Biochemist: An exposed tryptophan near the start of the target's chain catches my eye: a broad, flat, greasy surface in the middle of the binding site. The target is a U32 family peptidase C-terminal domain-containing protein from Marinimicrobium alkaliphilum, perhaps a single domain of it. Here are the two sequences I have.

Target: QQWVAEPVAEQGGWTEVDAKNGFAVGDRLTLLTPAGNHTFTPTALRDKTGQPIERAPGSGHRVQLQLPEGCEPSMALVVREL

Starting binder, 64 residues: SMTPQERENARGLIRLLGEFAADTQEAIESGAARSEEELAHLESLLSDKRKLRQRYIEAVEASQ

Structural biologist: That tryptophan is W3 of the target. Around it lie greasy L77 and V79, with charged E6, D18 and K20 close by. Further along are P34 and M75, and S59 sits at another edge. The binder lays two helices across this. Both the structures and the verdicts I give are computed; nobody has measured binding here.

Biochemist: Start with helix 2 of the binder, where R55 forms a salt bridge with the target's E6. Would ordering R to N at position 55 give me a better binder than I have now?

Structural biologist: No, a much worse one is predicted, so the starting design stays the incumbent. N55 only grazes the target's M75, and the salt bridge is gone. Asparagine is uncharged and shorter than arginine, which probably explains the loss.

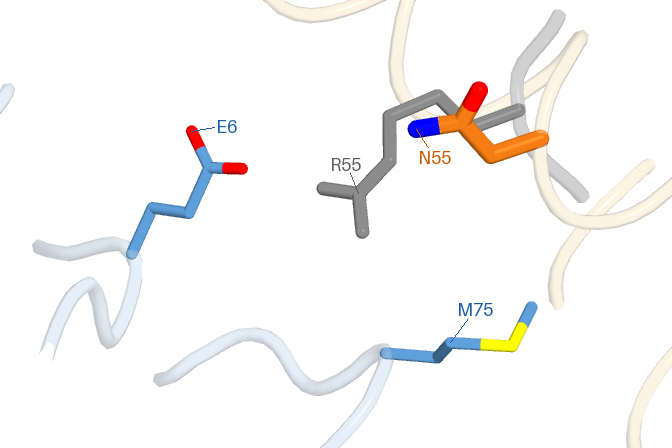
Close-up of R55N with the target's E6 and M75; the old side chain is gray, the new one orange and the target's residues blue. The close-ups each come from a single predicted structure, whose polar contacts are dashed; the text goes by what most predictions agree on, which may be fewer bonds.

Biochemist: Now helix 1. L13 sits against the target's L32, T33 and P34. Does L to Q at position 13 gain or lose affinity compared with the incumbent?

Structural biologist: It loses affinity, by a wide margin in the prediction, and isn't carried forward. The model can't settle on how this variant docks, so there are no new contacts to trust. A likely reason is that a polar side chain suits this greasy spot poorly.

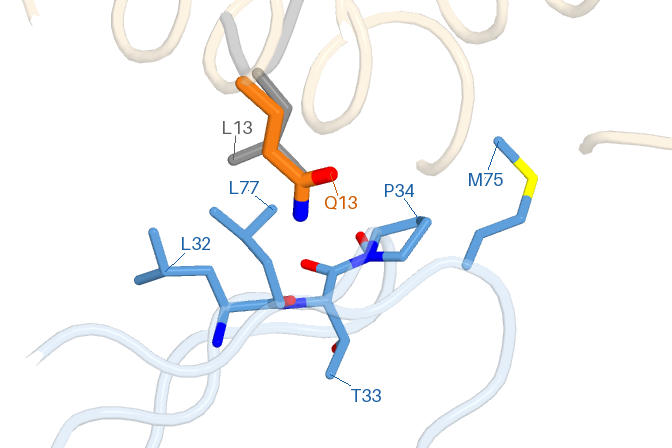
Close-up of L13Q with the target's L32, T33, P34, M75 and L77.

Biochemist: L45 on helix 2 rests on the target's K20. Is L to M at position 45 tolerated without loss of affinity?

Structural biologist: Yes, tolerated, with predicted affinity about unchanged; the incumbent stays. M45 still lies along K20. Methionine is also greasy and of similar size, so it plausibly does the same job.

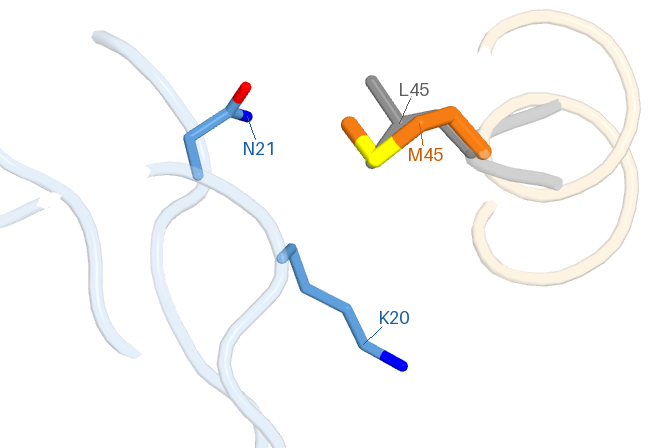
Close-up of L45M with the target's K20 and N21.

Biochemist: Next, three mutations together: L to S at position 17, Y to S at position 56 and A to I at position 59. L17, on helix 1, just grazes the target's L77. On helix 2, Y56 covers P34, M75 and L77 and hydrogen-bonds to the backbone of M75, while A59 touches M75. Would the set strengthen how the binder grips the target?

Structural biologist: No, the grip is predicted to be far weaker, and the design is dropped. No reliable docked arrangement comes out of the model. Swapping tyrosine for small serine gives up greasy, aromatic surface, which may contribute, but the three effects can't be separated.

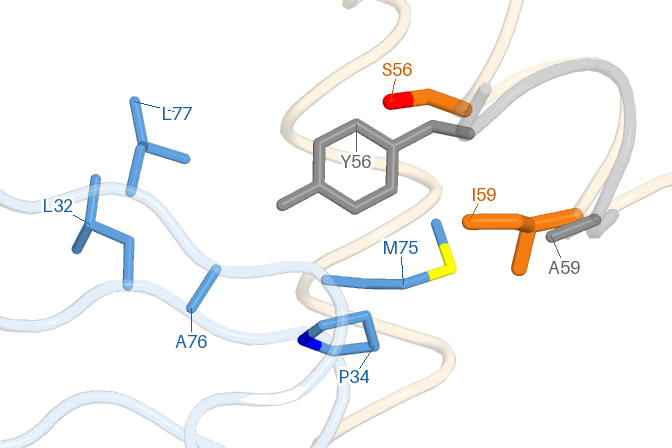
Close-up of Y56S and A59I, with the variant laid onto the earlier design's pose, and the target's L32, P34, M75, A76 and L77.

Biochemist: Another triple: E to D at position 6, L to Y at position 45 and L to Y at position 52. The binder's E6 leans on the target's P34, L45 on K20, and L52 on W3 and L77. Gain, loss or neutral?

Structural biologist: Loss, and a large one by prediction, so the incumbent holds. Again the binding arrangement is too uncertain to read contacts from. Two bulky tyrosines in place of leucines may crowd the helix 2 surface, though nothing here isolates them from the change at position 6.

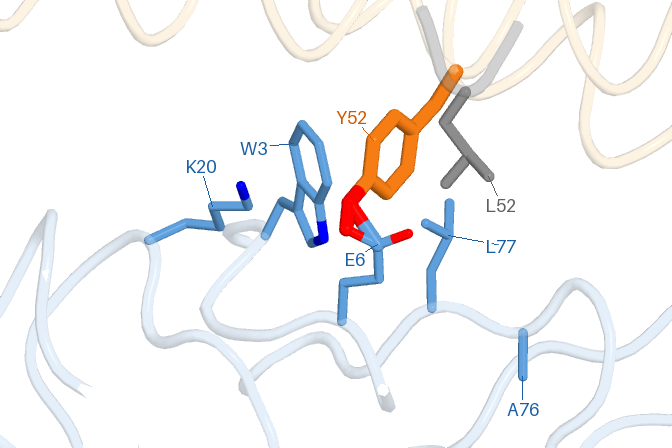
Close-up of L52Y with the target's W3, E6, K20, A76 and L77.

Biochemist: I need something at least as good as the incumbent. Take E to Q at position 6, L to A at position 17 and L to F at position 45. The old residues touch P34, L77 (only lightly) and K20 of the target, in that order. Does the design clear the bar?

Structural biologist: No, it falls short in the prediction, though less drastically, and it goes no further. F45 reaches both W3 and K20, but Q6 merely brushes P34 and A35, and A17 has no steady contact. Elsewhere, the binder's M2 and A10 come away from P34. The added aromatic contact apparently doesn't make up for what is lost, and no single mutation can be blamed.

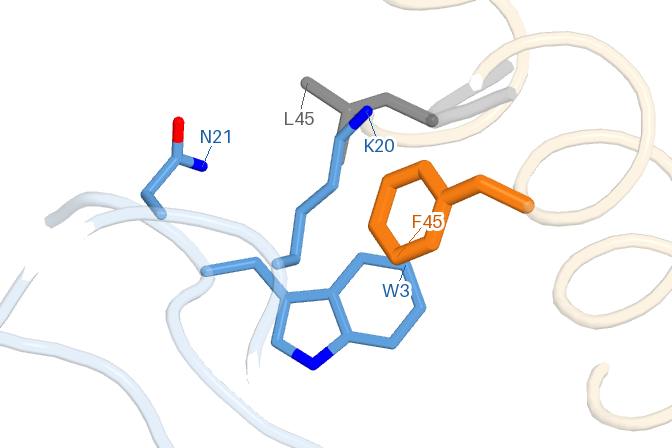
Close-up of L45F with the target's W3, K20 and N21.

Biochemist: Consider L to R at position 13, H to Y at position 41 and D to V at position 48. L13 packs against L32, T33 and P34 of the target, and H41 against S59. D48 touches W3 and forms a salt bridge with K20, although the target's D18 is a like charge nearby. Would this be a better binder?

Structural biologist: No, a far worse one is predicted, and the incumbent is unchanged. The model gives no dependable pose. Arginine puts a charge in a greasy spot, and valine can't form the salt bridge to K20; either could hurt, but their shares are unknown.

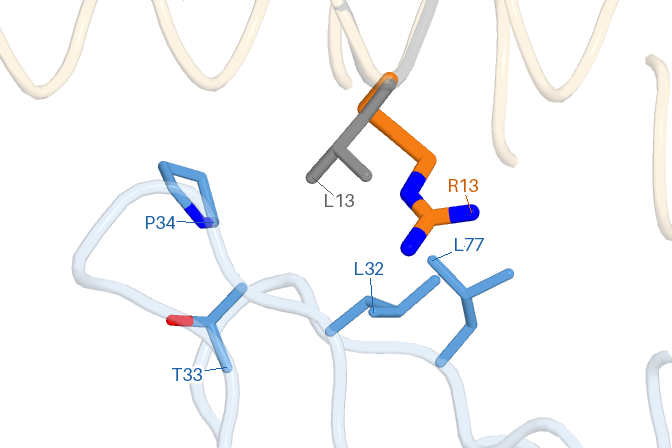
Close-up of L13R, with the variant laid onto the earlier design's pose, and the target's L32, T33, P34 and L77.

Biochemist: Back to position 45 alone, where leucine rests on the target's K20. Does L to Q gain or lose affinity?

Structural biologist: It gains affinity, according to the prediction, and becomes the new incumbent. The side chain of Q45 hydrogen-bonds to the backbone of K20, and L17 now packs on W3. A polar side chain can make a hydrogen bond that leucine cannot, which is the likely benefit.

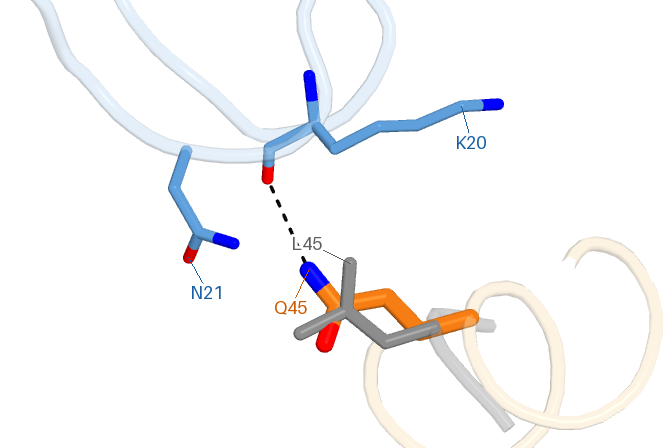
Close-up of L45Q with the target's K20 and N21.

Biochemist: With Q45 in place, look at L39 on helix 2, which has no steady contact with the target. Is L to K at position 39 tolerated?

Structural biologist: Yes, with predicted affinity about the same, so the incumbent remains. K39 doesn't settle on the target either. A position away from the interface probably has little say in binding.

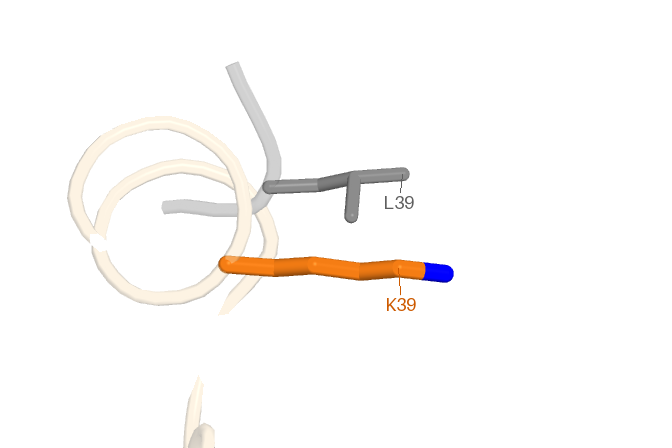
Close-up of L39K, with no target residue near enough to be drawn.

Biochemist: Then N to H at position 9, K to R at position 49 and L to E at position 52. N9 packs on the target's P34 and hydrogen-bonds to its backbone; K49 lies on W3, and L52 on W3 and L77. Would these strengthen the grip?

Structural biologist: No, they are predicted to weaken it severely, and the incumbent stays. H9 actually gains contacts, packing on L32, T33, P34 and M75 and hydrogen-bonding to the backbone of T33 and M75. R49 stays on W3. But E52 loses L77 and sits near the target's E6, so repulsion between like charges is a plausible part of the trouble, though not an isolated one.

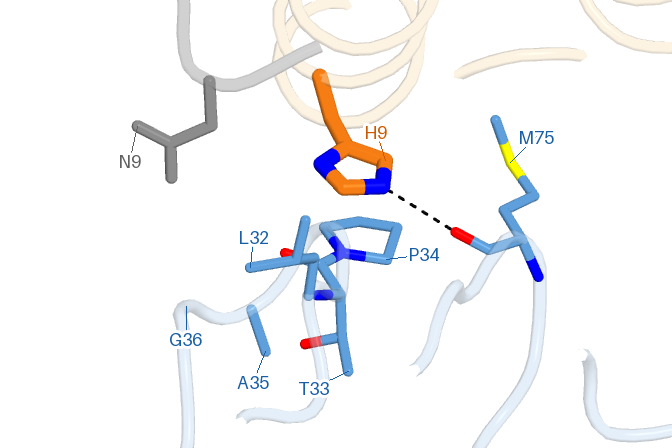
Close-up of N9H with the target's L32, T33, P34, A35, G36 and M75.

Biochemist: S44 on helix 2 has no steady contact with the target. How would you label S to R at position 44?

Structural biologist: Neutral, by prediction, and not adopted. R44 only skims D18 and S59. Contact that slight is probably too little to matter.

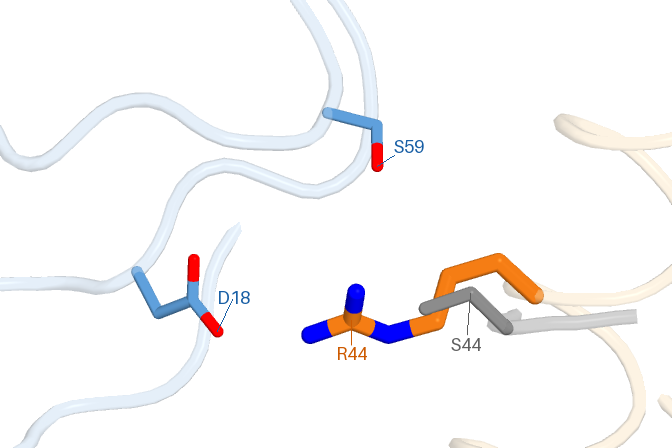
Close-up of S44R with the target's D18 and S59.

Biochemist: Now E to D at position 6, N to I at position 9 and F to V at position 20. The binder's E6 touches P34, N9 packs there and bonds to its backbone, and F20, on helix 1, covers the target's Q1, W3 and V79. Is this at least as good as the incumbent?

Structural biologist: No, it falls well short in the prediction and is set aside. The docked pose isn't trustworthy. Isoleucine's side chain can't hydrogen-bond to P34's backbone, and valine offers W3 less surface than phenylalanine; both are reasonable suspects, neither proven.

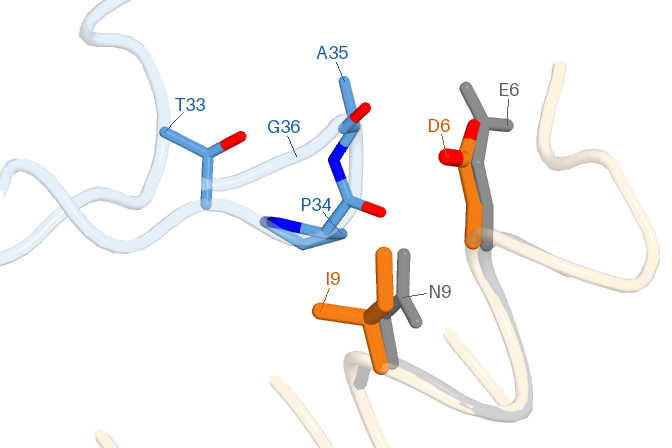
Close-up of N9I and E6D, with the variant laid onto the earlier design's pose, and the target's T33, P34, A35 and G36.

Biochemist: Try F to W at position 20, S to R at position 44 and L to A at position 52. F20 covers Q1, W3 and V79, S44 touches nothing steadily, and L52 packs on W3 and L77. Would ordering this give me a better binder?

Structural biologist: Yes, a better binder is predicted, and all three mutations carry forward. W20 packs on W3, L77 and V79, R44 packs on and hydrogen-bonds to S59, and A52 barely meets W3 and the target's E6. The larger aromatic surface of W20 may well help. Arginine at 44 was neutral alone, so it doesn't explain the gain by itself, but the combination can't be untangled further.

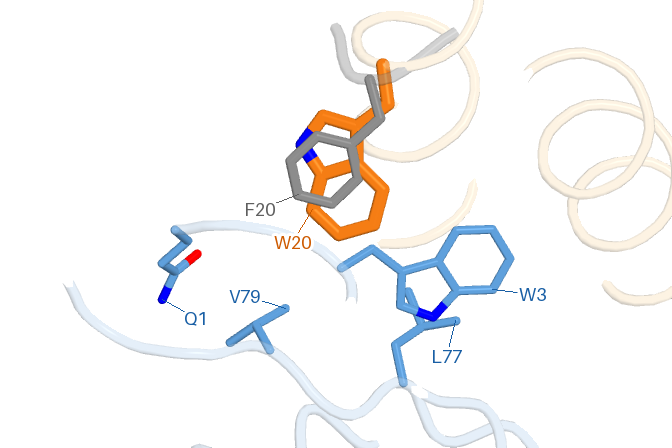
Close-up of F20W with the target's Q1, W3, L77 and V79.

Biochemist: On that new incumbent, take E to I at position 6, L to M at position 13 and R to Q at position 55. The binder's E6 touches P34 and A35, L13 packs on L32, T33 and P34, and R55 holds its salt bridge with the target's E6. Gain or loss?

Structural biologist: Neither; predicted affinity is conserved, and the incumbent stays. I6 keeps P34 and A35, and M13 keeps its greasy contacts and adds L77. Q55 just touches the target's E6. Glutamine is longer than the asparagine that failed here, which may soften the loss of charge, or the other mutations may compensate.

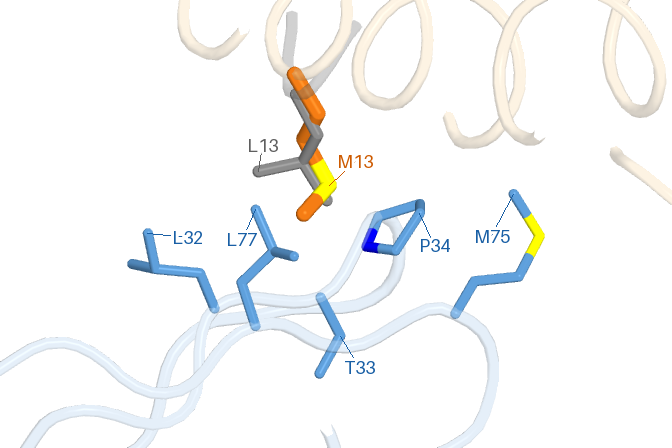
Close-up of L13M with the target's L32, T33, P34, M75 and L77.

Biochemist: Next, E to D at position 37, K to E at position 49 and Y to L at position 56, all on helix 2. E37 has no steady contact, K49 packs on W3, and Y56 packs on M75 and L77 and bonds to the backbone of A76. Are these tolerated?

Structural biologist: Yes, and predicted affinity even improves, so the trio joins the incumbent. D37 still touches nothing steadily, E49 stays on W3, and L56 keeps only M75. Q45 also loses its bond to K20's backbone. The contacts don't explain the gain.

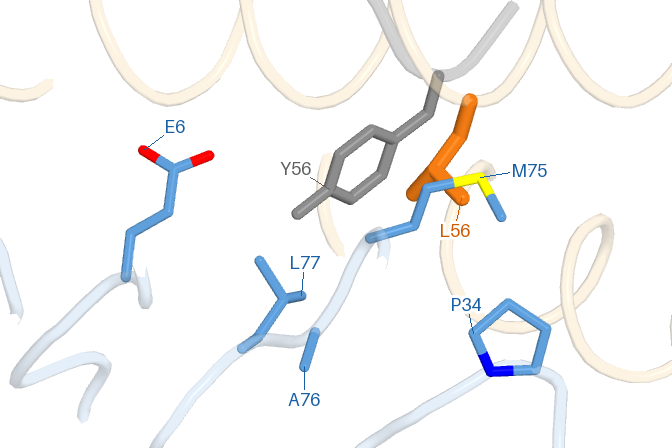
Close-up of Y56L with the target's E6, P34, M75, A76 and L77.

Biochemist: R44 now packs on S59 and hydrogen-bonds to it. Would R to H at position 44 strengthen the grip?

Structural biologist: No, binding is predicted to stay roughly where it is, and R44 is kept. H44 only brushes S59 and G60. Losing that hydrogen bond costs little, which suggests this edge contributes modestly.

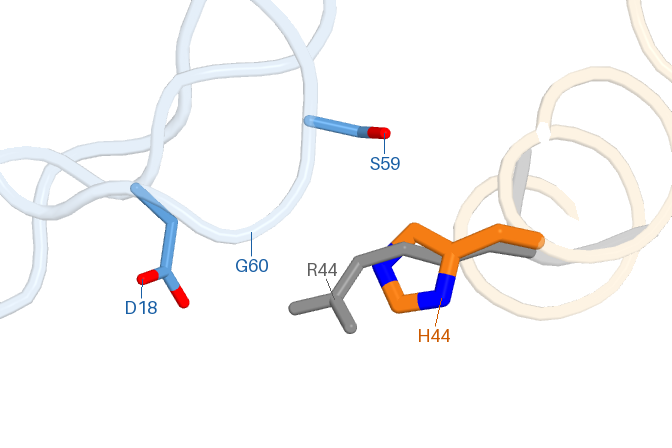
Close-up of R44H with the target's D18, S59 and G60.

Biochemist: So which design comes out on top?

Structural biologist: The one carrying Q45, W20, R44, A52, D37, E49 and L56. It is predicted to be far better than the starting design, with a confidently modelled interface.

Final binder: SMTPQERENARGLIRLLGEWAADTQEAIESGAARSEDELAHLERQLSDERKARQRLIEAVEASQ

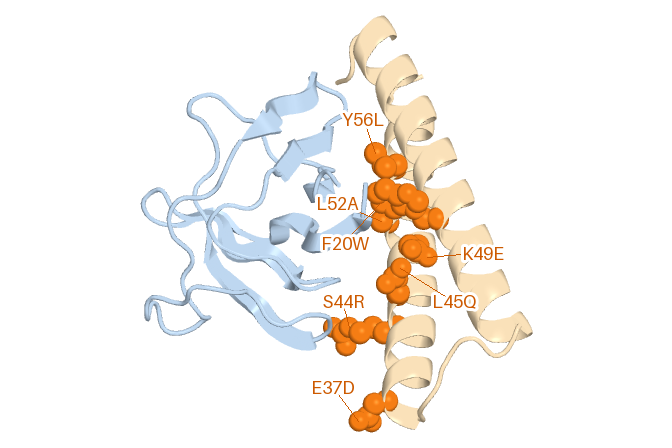
The whole final complex, with the target pale blue, the binder pale orange, and the side chains that differ from the start shown as orange spheres.

Biochemist: What does this target want from a binder?

Structural biologist: The predictions favor a greasy side chain at 13, facing L32, T33 and P34. Leucine serves, methionine passes in company, and glutamine fails alone. At 20 they favor a large aromatic against W3, L77 and V79, though tryptophan's benefit comes in a group. At 55, keep arginine for the target's E6; asparagine is the clear thing to avoid, while glutamine passes only alongside other changes.

Biochemist: And the rest of helix 2?

Structural biologist: At 45, glutamine is the best-supported choice, since it wins alone; the aromatics appear only in losing sets. At 52, small alanine sits in a winning set, while tyrosine and glutamate sit in losing ones. Leucine at 56 and glutamate at 49 also come with a gain, but unseparated. Keeping N9 by P34 and D48 by K20 is prudent, though neither is tested alone. Position 44 is forgiving, and 39 looks free to vary. Above all, be wary of polar groups in the greasy patch at L32 and P34, and of judging a design by its number of contacts.